Client: How does a nanobody grip a site where greasy strand side chains lie beside loops offering backbone groups and scattered polar residues? The target is a hydrophobin from Puccinia striiformis: MASIKIFSLFVAIALQGQAVLGQSCASKDFSQSVCGLVTFEGSKPVKFEVQLAEVDSSGQFSCDQQLTKMCCATDFKLGQTAKTQLVSVDLANFGTTCSTTTLKT

The starting nanobody, numbered sequentially rather than by an antibody scheme, is: DVQLVESGGGVVQPGGSLRLSCVASGYTSSLSLFGWYRQAPGKEREKVAHILDEDDIYYADSAKGRFTISRDESKNTVYLQMNSLRPEDTAAYYCRAVDFRRLEVYWGQGTLVTVSS

Structure prediction before any mutation:
């Protein structure tokens, strides 16, 4: 019974370690770390917003619970307002200029 | 799971026409922002057109006036009507869709279009 509890602790630590590996925008073409939000009217997406995230020394970042971690293209022009608040961008930037699939773990 | 399957590619002479189809299946109820992209050998993939709804359509400069994107929601199908085809339109054409609720982007496997004399 003690070994089962030790295994459970190791499994929890291993799963916690994998969850703690974090996510970063390490791709050279998608290096801007942002927190994104899509707003809907009914079933229709009507607005996409992003805010630049604070990046730690390992390149990892976090977002508030309602926001989505994303990477935006390195050359995508986000003004200084995006450093402190959500700014609107075209919906078409979702999944192209800014995406979740370019996050690295 | 969502799957996008393109069809309608082929070999056609300059000035010819093709209609590409992209059929979506699986968990399709929140798919939107359908698009057509293409990649010629040795080049980066580029957007050709997208449709969010009937009042929100985009065409790349290379496609304007020659290509028409449309969507039949009842068939979960997106079309690309390509007219006045040119050799530089030769590429693999890929369908793409976005699920903004699930935060997922889906790509098809591609269909080849060859425009040659």
């Amino acid at each position: 019974m003690a070994s089962i509890k030790i295994f459970s602790l190791f499994v929890a630590i291993a799963l916690q370690g994998q969850a703690v590996l974090g996510q970063s925008c390490a791709s050279k073409d998608f290096s801007q770390s942002v927190c994104g939000l899509v707003t809907f009217e009914g079933s229709k997406p009507v607005k996409f917003e992003v805010q630049l995230a604070e990046v730690d020394s390992s390149g990892q970042f976090s977002c508030d619970q309602q926001l989505t971690k994303m990477c935006c293209a390195t050359d995508f022009k986000l003004g200084q307002t995006a450093k402190t608040q959500l700014v609107s961008v075209d919906l078409a930037n979702f999944g192209t200029t800014c995406s979740t699939t370019t996050l690295k773990t | 799971d969502v799957q996008l399957v393109e069809s309608g590619g082929g070999v056609v002479q300059p000035g010819g026409s093709l209609r590409l189809s992209c059929v979506a299946s699986g968990y399709t109820s929140s798919l939107s922002l359908f698009g057509w992209y293409r990649q010629a050998p040795g080049k980066e993939r580029e957007k050709v057109a997208h449709i969010l709804d009937e009042d929100d359509i985009y065409y790349a400069d290379s496609a304007k006036g020659r290509f028409t994107i449309s969507r039949d929601e009842s068939k979960n199908t997106v079309y690309l009507q390509m007219n006045s085809l040119r050799p530089e339109d030769t590429a693999a054409y890929y369908c793409r869709a976005v699920d903004f609720r699930r935060l997922e982007v889906y790509w098809g496997q591609g269909t080849l279009v060859t425009v040659s004399s």

Consultant: It has to cover nonpolar surface without stranding polar groups. Initially, binder F100 in CDR3 lies against target V38, F40, P45, L91 and F94, while CDR2's D53 forms a salt bridge with target K44. All structures here are computed, so every effect on binding is a prediction. Each step is compared with the baseline, the best design so far.

Client: What does R96T/R101V/V105M do in CDR3?

Consultant: It ranks worse, with no reliable placement. The original arginines hydrogen-bond to target backbone, R96 at F94 and G95, R101 at G42. Shorter side chains may not reach, though V105M could contribute too.

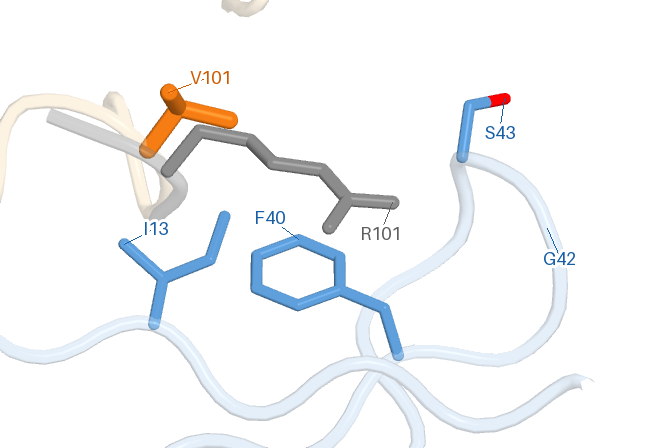
R101V near target F40, G42 and S43, with the old side chain gray, the new one orange and target residues blue. Only one of the repeated predictions is pictured each time, with dashes for its possible hydrogen bonds; the text counts only contacts that most of the models share.

Client: And L103T/V105I?

Consultant: That is a predicted loss, and the docking is uncertain. Binder L103 rests on target T68 and F94, while V105 only grazes G95. Smaller, more polar threonine plausibly covers that patch less well.

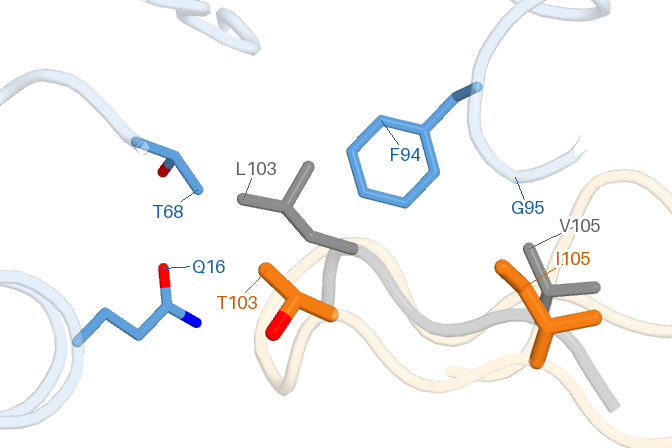
L103T/V105I near target T68, F94 and G95.

Client: What about R96K/R101A/L103I?

Consultant: It scores below the baseline, without a dependable pose. Alanine cannot reproduce R101's reach to target F40 and G42, but the three mutations share the result.

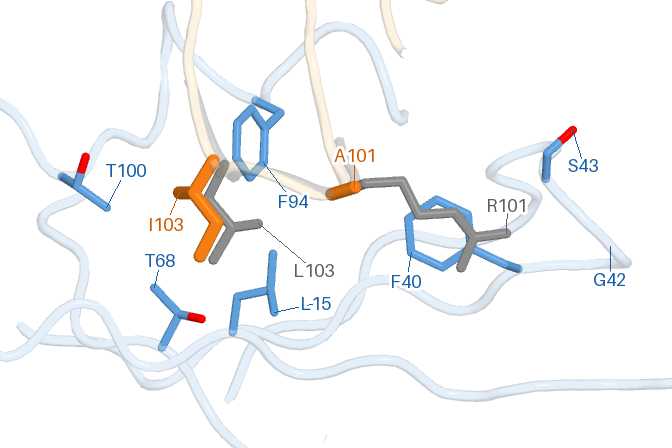
L103I/R101A near target F40, G42, T68 and F94.

Client: How does H50N/F100L/R101Y fare?

Consultant: It ranks lower, and the model cannot place it firmly. CDR2's H50 only skims target A92, whereas F100 fills a broad nonpolar patch. Losing that ring is my suspicion.

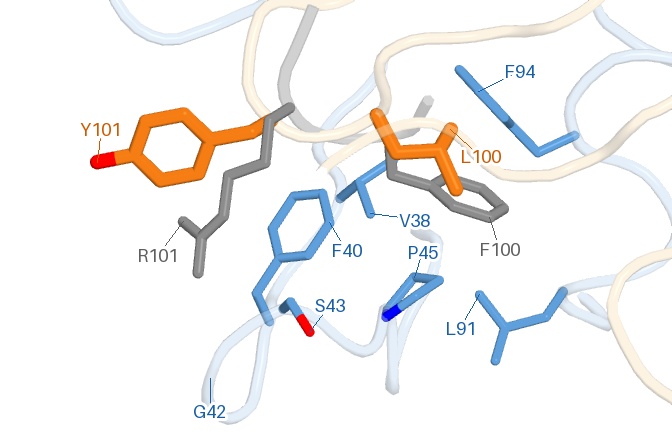
F100L/R101Y near target V38, F40, P45 and F94.

Client: What happens with S32D/R96K?

Consultant: A predicted gain makes this the baseline. In CDR1, D32 settles against target P45, which serine only brushed. K96 bonds to the target backbone at A92 and F94 instead of F94 and G95, and touches target T96. Binder D56 also pairs with target K44, and L103 reaches target M70 and T100. Neither mutation alone can be credited.

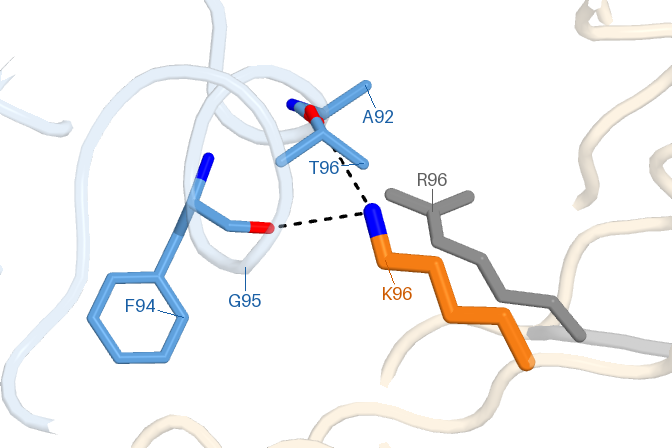
R96K near target A92, F94, G95 and T96.

Client: From there, D32Q/L103Y?

Consultant: The modelled interaction gets much stronger, and both mutations carry forward. Y103 keeps leucine's contacts, extends to target L37 and V38, and hydrogen-bonds to V38's backbone. A ring with a polar tip seems suited to this strand. Q32 adds a bond to target S43's backbone, although the D56 salt bridge and K96's contact with target T96 go.

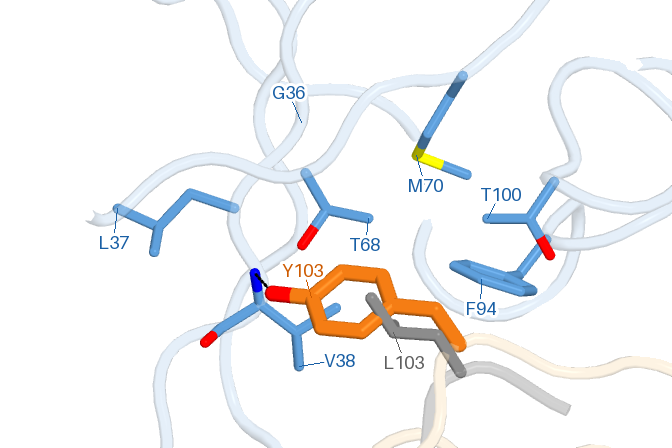
L103Y near target L37, V38, T68, M70 and F94.

Client: How about F100S/R101M/Y103H?

Consultant: It ranks far worse, with no trustworthy arrangement. Both rings that cover target V38 and F94 give way to smaller, more polar groups, probably leaving that surface poorly covered.

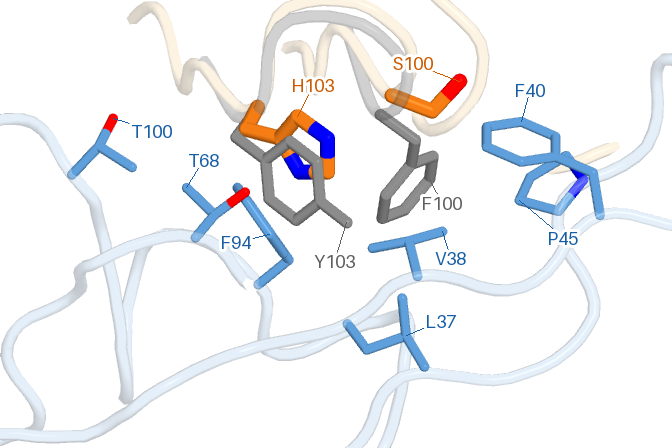
Y103H/F100S laid onto the earlier design's pose, near target V38, F40 and F94.

Client: What comes of L33E/D53Y?

Consultant: A large predicted loss. CDR1's L33 sat against target A92, but glutamate finds no lasting partner. Y53 trades the salt bridge for contact with target S43 and K44 and a bond to S43's backbone. Binder D56 takes over the bridge, but Q32 loses its contacts and K96 its bond to target A92. Charge may be unwelcome beside that alanine.

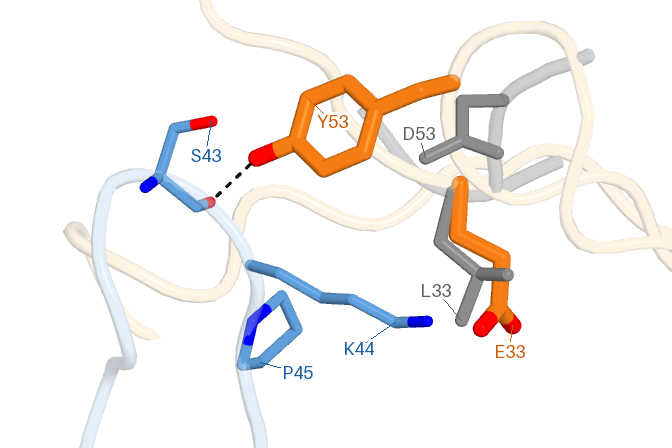
D53Y/L33E near target S43, K44 and P45, with the old binder laid onto the new pose.

Client: And V98M/R101D?

Consultant: It scores far below the baseline, and its position is unresolved. Binder V98 meets target F94, and R101 lies along target F40. Methionine may crowd the former, while aspartate offers the latter little nonpolar surface.

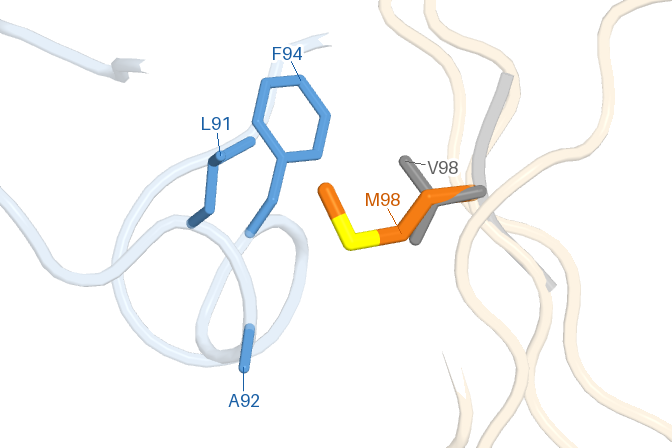
V98M laid onto the earlier design's pose, near target L91, A92 and F94.

Client: What does Q32D/K96R give?

Consultant: The modelled interaction gets much weaker. D32 keeps target P45 but loses the S43 bond, and R96 bonds to target F94 and G95 instead of A92 and F94. Binder Y103 slips off target L37, and W107 off target T96. Arginine may seat the loop differently, though its effect isn't isolated.

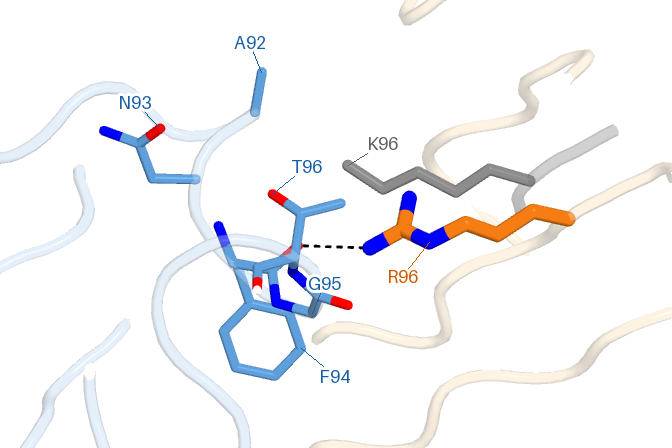
K96R near target A92, F94, G95 and T96.

Client: What about Q32E/F100I?

Consultant: It ranks far lower, with no convincing placement. Glutamate cannot donate a hydrogen bond to target S43's backbone as glutamine can, and branched isoleucine probably fits F100's patch less well than a flat ring.

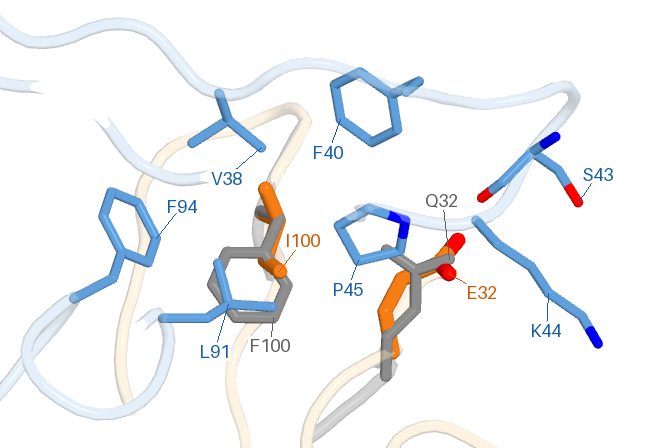
F100I/Q32E near target V38, F40, S43, P45 and F94.

Client: And L52V/R101M/Y103Q?

Consultant: The predicted loss is large. CDR2's V52 meets target K44, M101 retains target F40, and framework K47 gains a salt bridge with target D90. But of tyrosine's many partners, Q103 keeps only target F94, which likely outweighs those additions.

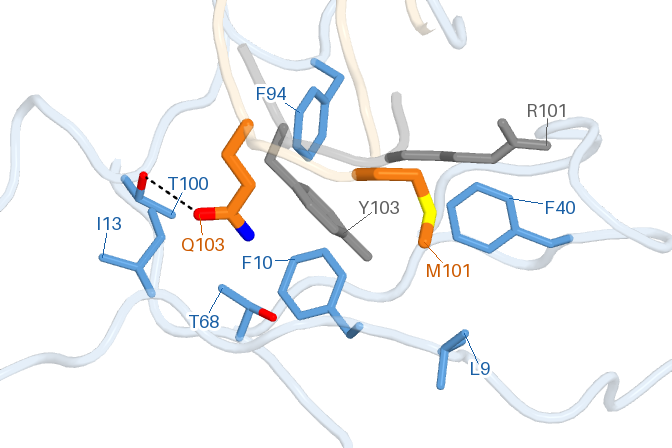
Y103Q/R101M near target F40, T68, F94 and T100.

Client: How does Q32G/L52F/R101W compare?

Consultant: It ranks higher and becomes the baseline. F52 lies against target L91 and A92, where leucine only grazed P45. W101 keeps target F40 and adds S43. G32 gives up glutamine's contacts, so the added aromatic surface may more than compensate.

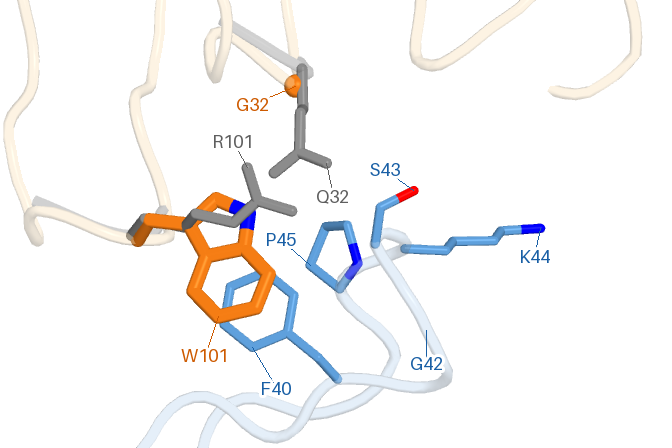
R101W/Q32G near target F40, S43 and P45.

Client: What does F52Y/D53E/Y103F do?

Consultant: It scores far below the baseline, without a settled pose. F103 lacks the hydroxyl that can bond to target V38's backbone, while Y52 brings one toward nonpolar target L91 and A92. Either could hurt. Binder D53 by now only brushes target K44.

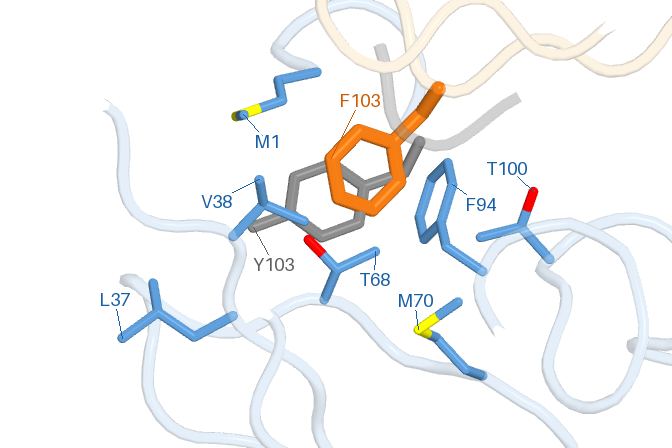
Y103F near target L37, V38, T68 and M70.

Client: And F52M/F100M/Y103F?

Consultant: This ranks much worse and cannot be docked reliably. Flexible methionines replace both rings touching target L91, and position 103 loses its hydroxyl. Greasiness alone seems insufficient.

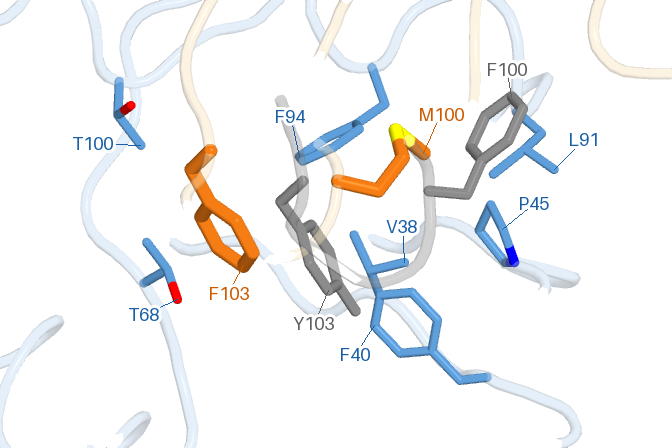
Y103F/F100M near target V38, F40, L91 and F94.

Client: What about F52Q/Y103S?

Consultant: It brings a large predicted loss and an uncertain pose. Glutamine puts an amide where F52 covered target L91 and A92. Serine has a hydroxyl but presumably lacks the reach to target V38.

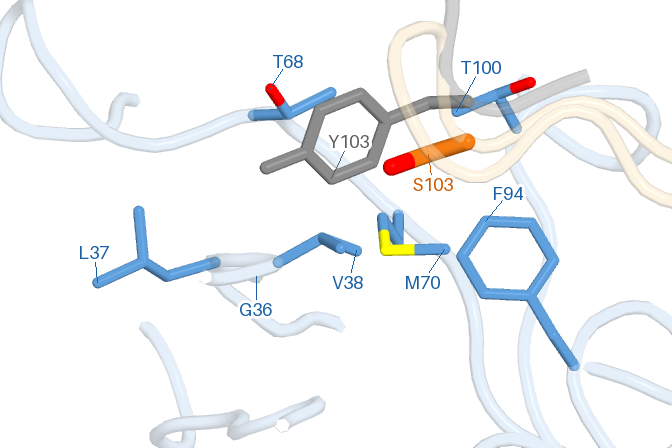
Y103S laid onto the earlier design's pose, near target L37, V38 and M70.

Client: And K96D/Y103L?

Consultant: The modelled interaction gets far weaker, with no clear placement. Aspartate cannot donate lysine's hydrogen bonds to the target backbone at A92 and F94. Leucine at 103 docked in earlier designs, but covered less than tyrosine.

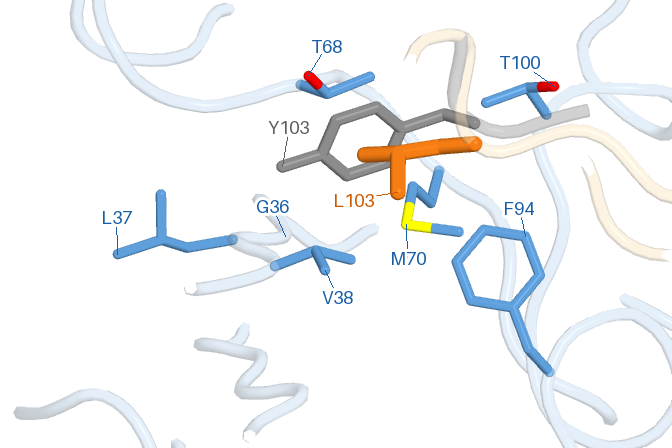
Y103L laid onto the earlier design's pose, near target L37, V38, T68 and F94.

Client: Which design comes out best overall?

Consultant: The one carrying S32G/L52F/R96K/R101W/L103Y ranks far better than the start, with a confidently predicted interface: DVQLVESGGGVVQPGGSLRLSCVASGYTSSLGLFGWYRQAPGKEREKVAHIFDEDDIYYADSAKGRFTISRDESKNTVYLQMNSLRPEDTAAYYCKAVDFWRYEVYWGQGTLVTVSS

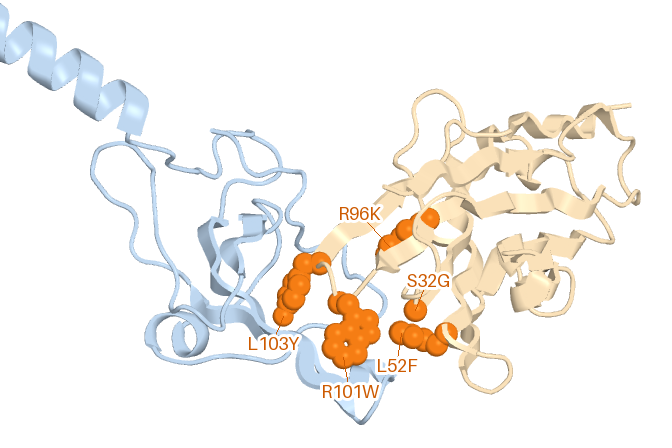
The final complex, with the target pale blue, the binder pale orange and side chains that differ from the start as orange spheres.

Client: So what does this target want from a binder?

Consultant: The predictions favor aromatic cover with well-placed backbone hydrogen bonds. In CDR3, that means F100 on the patch around target V38, F40 and F94, Y103 lying along the strand and bonding to V38's backbone, and W101 over target F40 and S43. Binder K96 donates to the target loop at A92 and F94, while V98 touches F94. Nonpolar L33 and F52 cover target A92, and position 32 needs no side chain in this design.

They disfavor replacing the rings at binder 100 or 103, smaller or polar residues at 52, and acids at 33, 96 or 101. Every step combines mutations, so these preferences for single positions remain inferences.